Substitutions in an antibody Fv against a ribbon-helix-helix protein

The target is a ribbon-helix-helix domain-containing protein from Alphaproteobacteria: MQKHSVTLSGHPTSISIEREFWDILKKIAKNRNQTMNSLISDLDKKRQGNLSSAIRLFVLREVQLKNEE

The starting Fv, numbered sequentially along each of VH and VL, is: VH: EVQLVQSGAEVKKPGESLKISCKGSGYTFTSYPIGWVRQMPGKGLEWMGIIYPADSGTRYSPSFQGQVTISADKSISTAYLQWSSLKASDTAMYYCARVLSIYDPDALIVYWGQGTLVTVSS VL: QSVLTQPPSVSGAPGQRVTISCTGSSSFNIGSYEVHWYQQLPGTAPKLLIYGDNQRRSGVPDRFSGSKSGTSASLAITGLQSEDEADYYCQSYDSSLRRVVFGGGTKLTVL

Backbone model:
Amino acid sequence: MQKHSVTLSGHPTSISIEREFWDILKKIAKNRNQTMNSLISDLDKKRQGNLSSAIRLFVLREVQLKNEE
Amino acid sequence: EVQLVQSGAEVKKPGESLKISCKGSGYTFTSYPIGWVRQMPGKGLEWMGIIYPADSGTRYSPSFQGQVTISADKSISTAYLQWSSLKASDTAMYYCARVLSIYDPDALIVYWGQGTLVTVSS
Amino acid sequence: QSVLTQPPSVSGAPGQRVTISCTGSSSFNIGSYEVHWYQQLPGTAPKLLIYGDNQRRSGVPDRFSGSKSGTSASLAITGLQSEDEADYYCQSYDSSLRRVVFGGGTKLTVL
């Protein structure tokens, strides 16, 4: 579990998430030509629970889609 | 390869019972929910409900609650859609669908069965 | 009585651009949820084209694109081809009712 600082809507926000999820999220952001802040901001706007859970589920979806290609 | 294979077309009379099936293969069946979608002739797609095969948890759209039964047998990787008494208005194409995630906001359907045509006529 | 509203039909000539809208209702703010798009060719099951508002499924040509702004989502198809003639559905998830919702579908005719 690692802490990461991001800025959401102009406010610093701390995210605690496992390194494995964070590293994959970075790869997804790069492949989409998005900054980490932009991608995490998109997920934050759509979430119904806490942000770390939203990120983990998003990463899970993207990995599952890629593996089943 | 992930596949959802549905049972064959059915021709029935009003009042008869019916159970159609959807067999999942190429993945761990209990890891993903299965949804059911109705498409009446010439009409759009309608979400009927979903089952989580690991614990048999089900959820129905309000208009289908009490009208059909969704079930699964995880030992044979198969989901079912069942009517106790068919009506002519049940005539439709029925699709099963593997939902990739149901956690908000991500209800994504990647794989669809081929469909089962159910015809109910006198 | 679809939660998501699509035009019943759209048409365009080969090579042209068309868009298909998907609009939420007073009880469903599409801006708070992801929108997915499916193509249903005649006599076949739907297939996923666009997910997460604007991400193309692998193998989908880049002339298909998705976007979302405010309370409306849009599927754009450029360089129309005769094989694009199909029904198109938007889909989202209503967390208050915990169910998948579909748009009413749009029939695309290529003239």

All structures and binding outcomes here come from computation, not from measurement.

1. The VL Y33→N variant is predicted to bind about as well as the starting design. The CDR-L1 tyrosine only grazes target Q48, and asparagine makes no lasting contact, so there is probably little to lose. The start remains the incumbent, the best design so far and the parent of the next candidate.

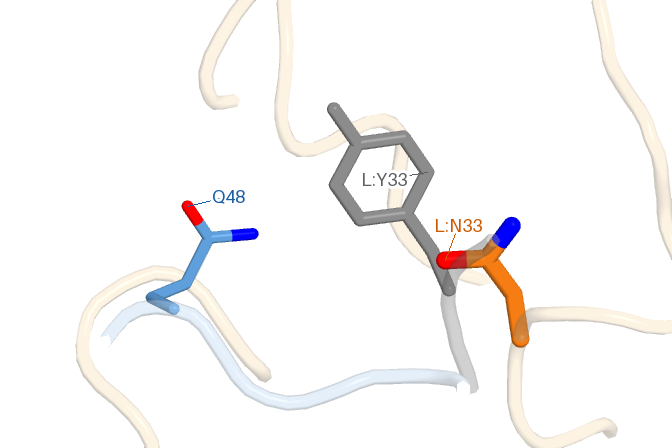
VL Y33→N near target Q48, with the old side chain gray, the new one orange and the target blue. Here and below, any dashes link polar atoms that lie close in one sampled model; the discussion ignores those that don't recur across predictions.

2. Introduced into the incumbent, VH Y32→S and VL Q55→F produce no net change in predicted binding. Serine loses the tyrosine's hydrogen bond and packing with target Q64. In CDR-L2, phenylalanine gives up a hydrogen bond to target R32 but reaches L39 and F58. Added hydrophobic contact may offset the losses, and neither substitution is kept.

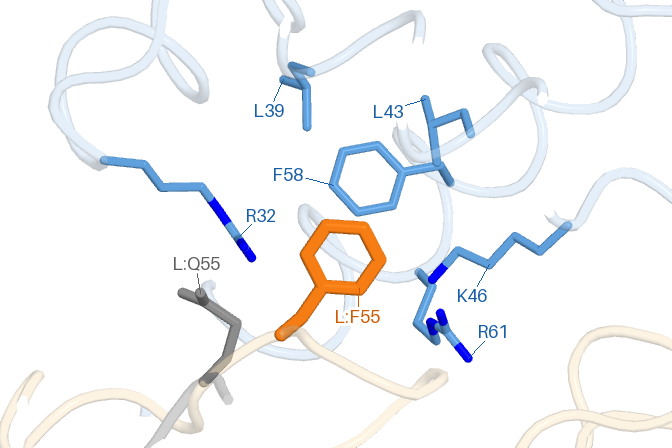
VL Q55→F among target R32, L39 and F58.

3. In predicted binding, VH P105→N is an improvement over the incumbent. The CDR-H3 proline has no stable contact, whereas asparagine lies against target Q48 and forms a backbone hydrogen bond with it. VH I102 also settles onto target L57, L60 and R61, suggesting that the loop seats better without the rigid proline ring. This candidate becomes the incumbent.

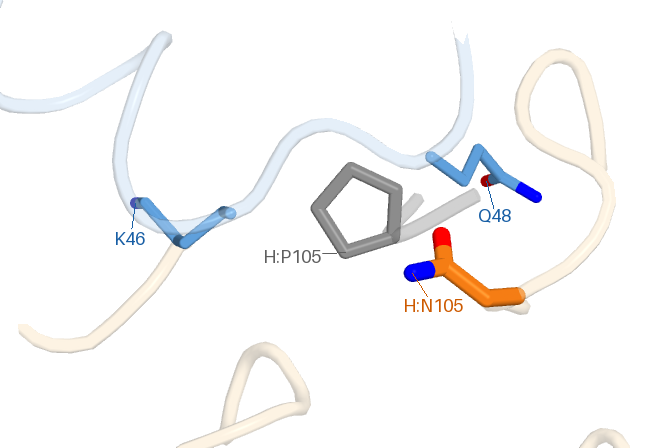
VH P105→N beside target K46 and Q48.

4. With VH N105→Y introduced, predicted affinity falls. Tyrosine touches target Q48 and L57, but the backbone hydrogen bond disappears and VH Y103 leaves target L57 and F58. The new ring may compete with its neighbor for the same surface. Asparagine stays.

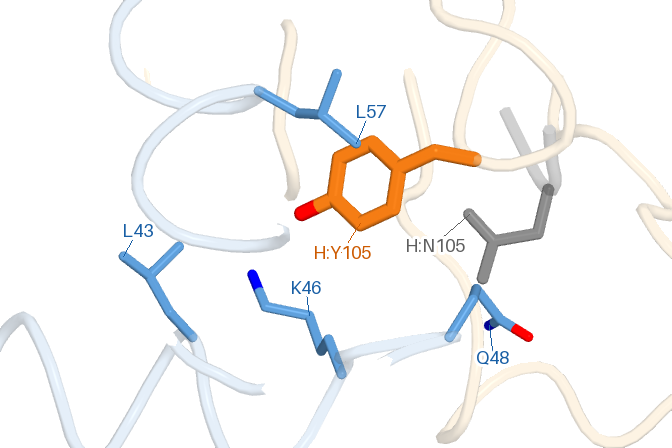
VH N105→Y near target Q48 and L57.

5. The VH L108→F variant is expected to be just as able to bind. Leucine in CDR-H3 rests on target L65, and phenylalanine covers both L65 and R61. Either hydrophobic side chain appears adequate, and leucine is retained.

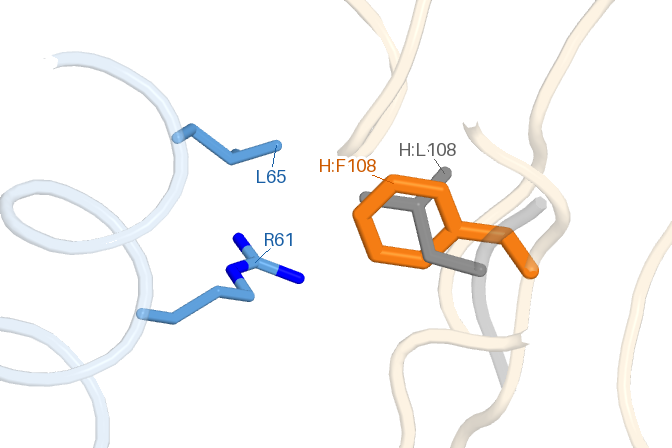
VH L108→F beside target R61 and L65.

6. Placed in the incumbent, VH I102→D produces a large loss in predicted binding. Isoleucine lies across target L57, L60 and R61, while the variant cannot be placed reliably on the target. Burying a carboxylate against two leucines probably costs more than the nearby arginine can repay. The substitution is discarded.

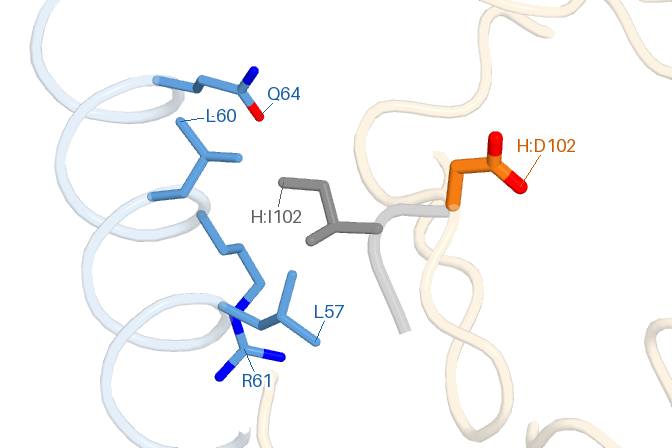
VH I102→D with target L57, L60, R61 and Q64.

7. In computed binding, VH D104→M is neither a gain nor a loss. Aspartate skims target Q48, and methionine reaches the hydrophobic L57. Other contacts shift both ways, with VH Y103 leaving target R61, so the effects may cancel. The incumbent stands.

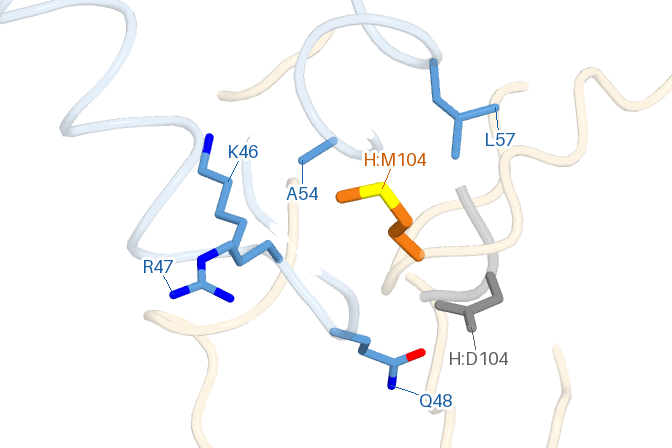
VH D104→M near target Q48 and L57, with the old binder laid onto the new pose.

8. With VH R98→H and VH D104→Q introduced, modelled affinity drops. The arginine's salt bridge to target E68 vanishes with the shorter, mostly neutral histidine, while glutamine stays marginal near target Q48 and G49. The broken ion pair is the likelier cause, though it is not tested alone. Both substitutions are dropped.

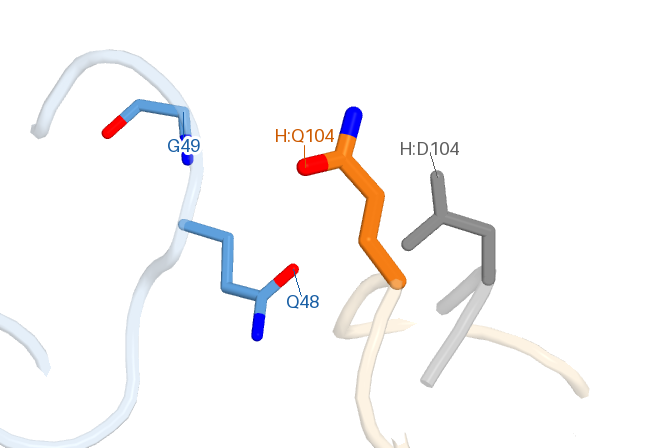
VH D104→Q near target Q48 and G49.

9. The candidate combining VH V99→M with VL G31→E, S32→R and R57→K is predicted to be better able to bind. None of the old residues holds the target steadily. The new CDR-L1 glutamate and arginine brush target K45 and K46, and VL S95 gains a hydrogen bond to target Q48. These modest changes single out no substitution, and all four pass into the incumbent.

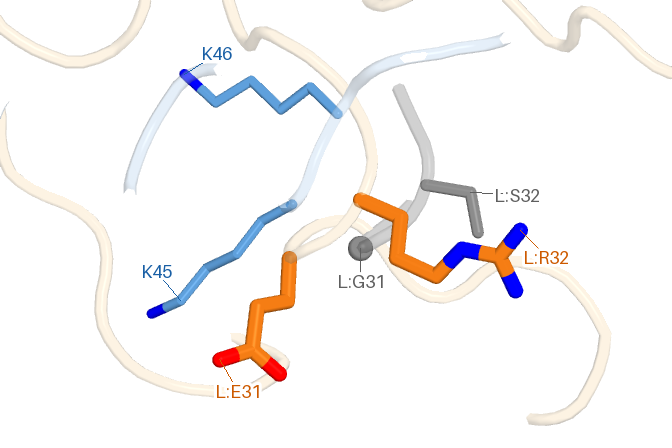
VL S32→R and G31→E near target K45 and K46.

10. Together, VH L100→E and D106→E with VL Y51→W and Q55→D produce a large loss in predicted binding. In the incumbent, VH L100 and the framework residue VL Y51 share target L65, VH D106 pairs with target R61, and VL Q55 hydrogen-bonds to target R32. The candidate yields no dependable complex and is discarded. Charge and bulk beside the target leucine are possible causes.

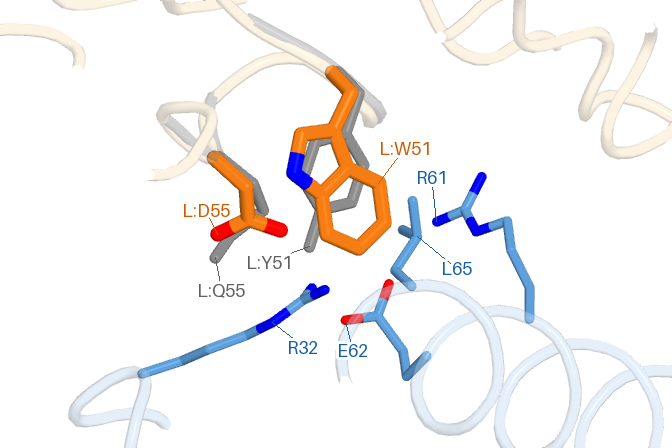
VL Y51→W and Q55→D, laid onto the earlier pose, with target R32, R61, E62 and L65.

11. In predicted binding, VH L108→Y is a long step backward. Leucine contacts target R61 and L65 in this incumbent, and no convincing complex emerges with tyrosine. Since phenylalanine is tolerated in an earlier background, the hydroxyl is the suspect, perhaps buried without a partner. Leucine stays.

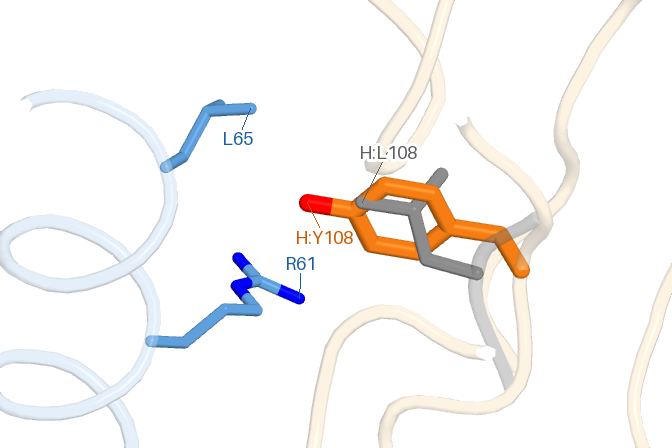
VH L108→Y beside target R61 and L65.

12. With VH R98→G, Y103→R and Y111→F introduced alongside VL S58→N, predicted affinity falls steeply. The old residues supply a salt bridge to target E68 and packing on L57, E68 and E69. The candidate's placement is too uncertain to assign blame, though it removes an ion pair and puts charge where a ring meets leucine. Nothing is kept.

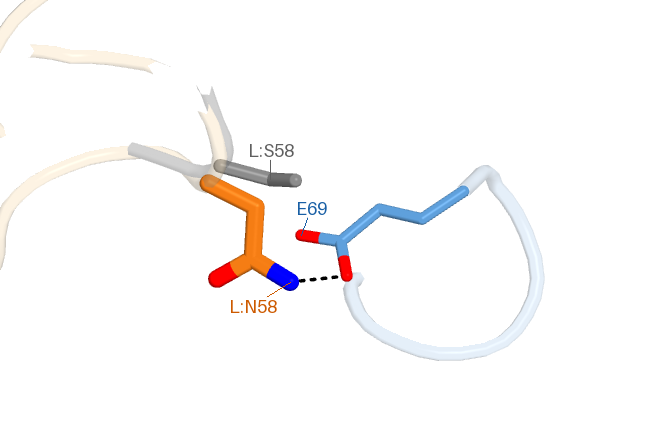
VL S58→N near target E69.

13. The variant with VL E34→F and S58→T is expected to bind better. Phenylalanine gives up salt bridges to target K46 and R61 and packs against both, presumably along their aliphatic stems. Threonine keeps contact with target E69 and adds a hydrogen bond. Although VL Y51 loses its hold on target R61 and E62, this candidate becomes the incumbent.

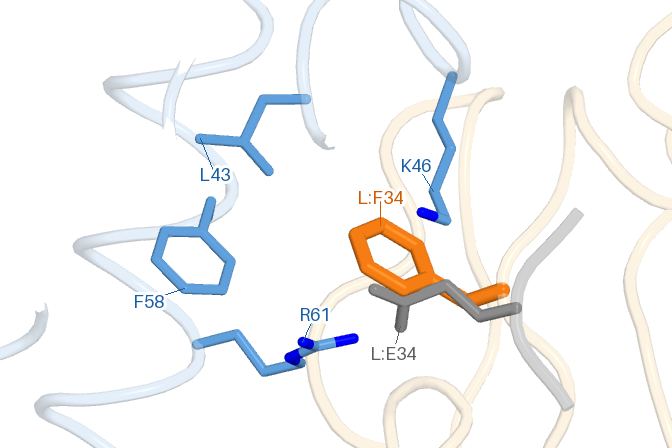
VL E34→F among target L43, K46, F58 and R61.

14. Introduced into the incumbent, VH D104→G and VL T58→S produce a loss in computed binding. Serine loses both the hydrogen bond and the packing at target E69. Glycine, like aspartate, hardly meets the target but may loosen CDR-H3. Either could be responsible, and neither is retained.

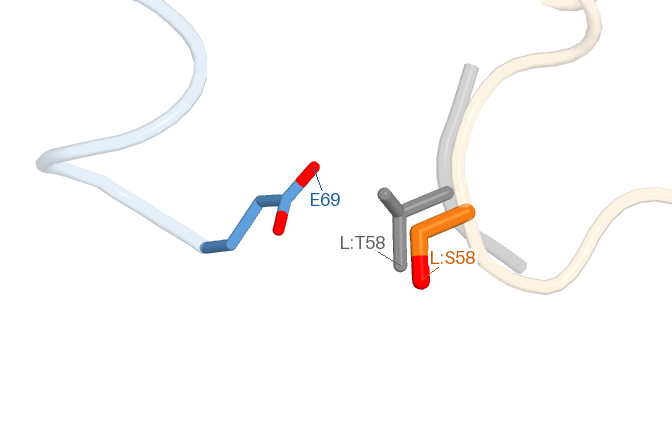
VL T58→S beside target E69.

15. In predicted binding, VH L100→S and Y111→K with VL E31→Y and S95→M are a large step backward. VH L100 packs against target R61, Q64 and L65, a surface that serine scarcely reaches, and lysine loses a faint contact with target E68. The new tyrosine hydrogen-bonds to target K45, while methionine touches Q48 without the former hydrogen bond. Lost leucine packing plausibly dominates, and the incumbent stands.

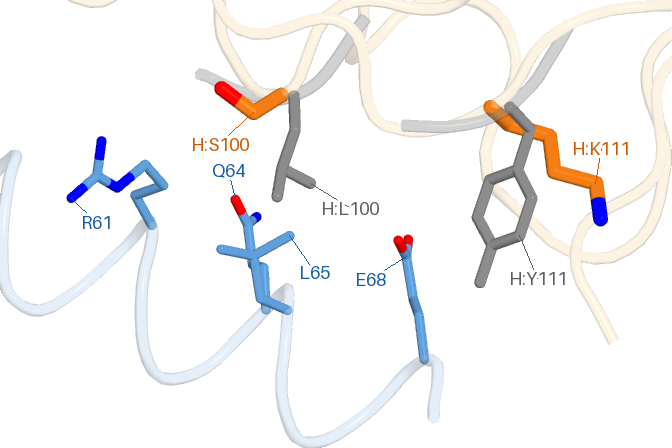
VH L100→S and Y111→K with target R61, Q64, L65 and E68.

16. With VH N105→Q and VL Y33→F, F34→W and S95→D introduced, modelled affinity falls. Glutamine and phenylalanine press closer to target Q48, and tryptophan extends to L43 and F58, but aspartate loses the serine's hydrogen bond to Q48. The contacts, mostly gains, do not readily explain the result. The candidate is set aside.

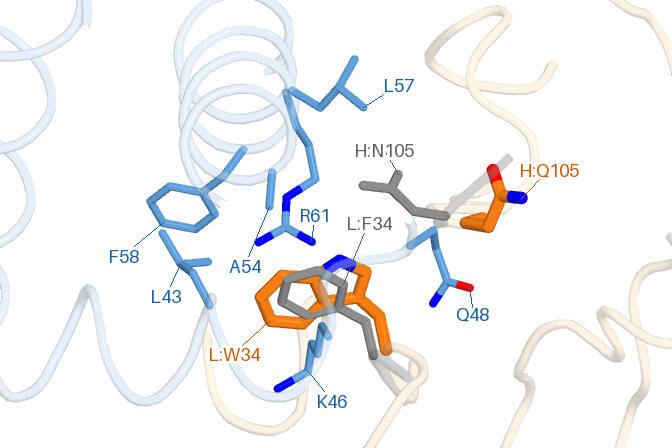
VL F34→W and VH N105→Q among target L43, K46, Q48, F58 and R61.

17. The VL S95→N variant is predicted to be better able to bind. This CDR-L3 position loses its hydrogen bond to target Q48 and keeps only a glancing contact. The benefit may be indirect, since VH D104 now packs against target Q48 and VH N105 hydrogen-bonds to the backbone of target K46. The substitution is carried forward.

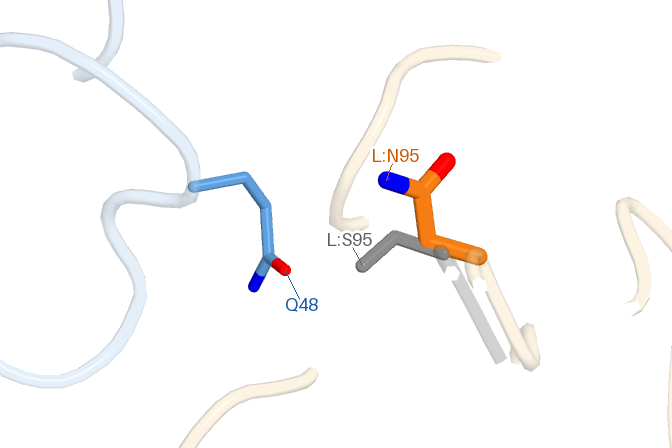
VL S95→N beside target Q48.

18. Together, VH Y32→F, N105→S and D106→Y with VL R32→K produce a loss in predicted binding. Serine and lysine lose hydrogen bonds to the target backbone at K46 and R47, respectively, while phenylalanine remains peripheral. Tyrosine trades the salt bridge with target R61 for packing and a hydrogen bond to E62. VH D104 takes over that bridge, but VH Y103 leaves target L57, L60 and Q64. The losses apparently prevail, and the incumbent stands.

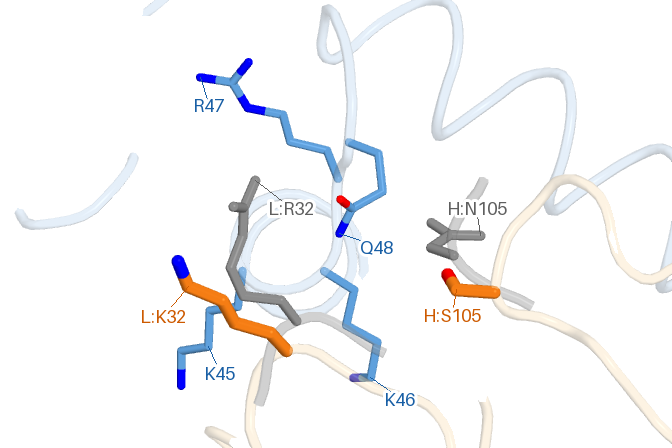
VL R32→K and VH N105→S near target K45, K46, R47 and Q48.

The best design overall is candidate 17, predicted to bind far better than the start: VH: EVQLVQSGAEVKKPGESLKISCKGSGYTFTSYPIGWVRQMPGKGLEWMGIIYPADSGTRYSPSFQGQVTISADKSISTAYLQWSSLKASDTAMYYCARMLSIYDNDALIVYWGQGTLVTVSS VL: QSVLTQPPSVSGAPGQRVTISCTGSSSFNIERYFVHWYQQLPGTAPKLLIYGDNQRKTGVPDRFSGSKSGTSASLAITGLQSEDEADYYCQSYDNSLRRVVFGGGTKLTVL

It carries VH V99→M and P105→N with VL G31→E, S32→R, E34→F, R57→K, S58→T and S95→N, and its interface is modelled with confidence.

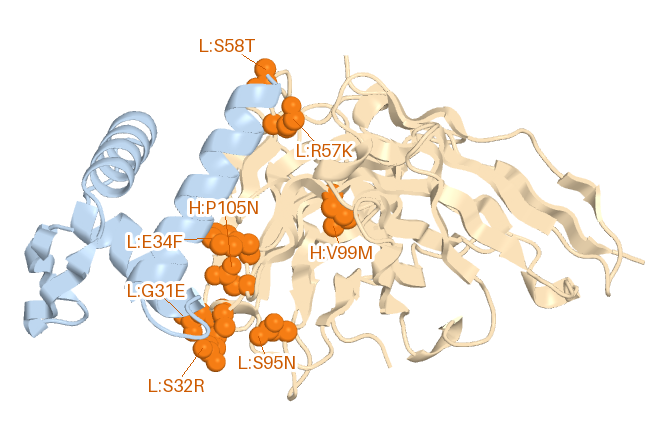
The final complex, with the target pale blue, the binder pale orange and side chains that differ from the start as orange spheres.

The predictions favor hydrophobic side chains along the target's helical surface from L57 to L65: VH L100, I102 and Y103, with VL F34 and Y51. Leucine or phenylalanine suits VH 108. Around these they favor complementary charges, with VH R98 facing target E68, VH D106 facing target R61, and VL E31, D53 and K57 facing target K45, K46 and E69, respectively.

Near target K46 to Q48, they favor asparagine at VH 105 and VL 95, the two gains isolated by single substitutions. Hydrogen bonds from VL R32 to that stretch and from VL T58 to target E69 complete the interface, though those residues arrive only in combinations. The predictions disfavor aspartate at VH 102 and tyrosine at VH 105 or 108. Less directly, they argue against a polar residue at VH 100, removal of the VH R98 charge, and adding bulk at the expense of hydrogen bonds around target Q48.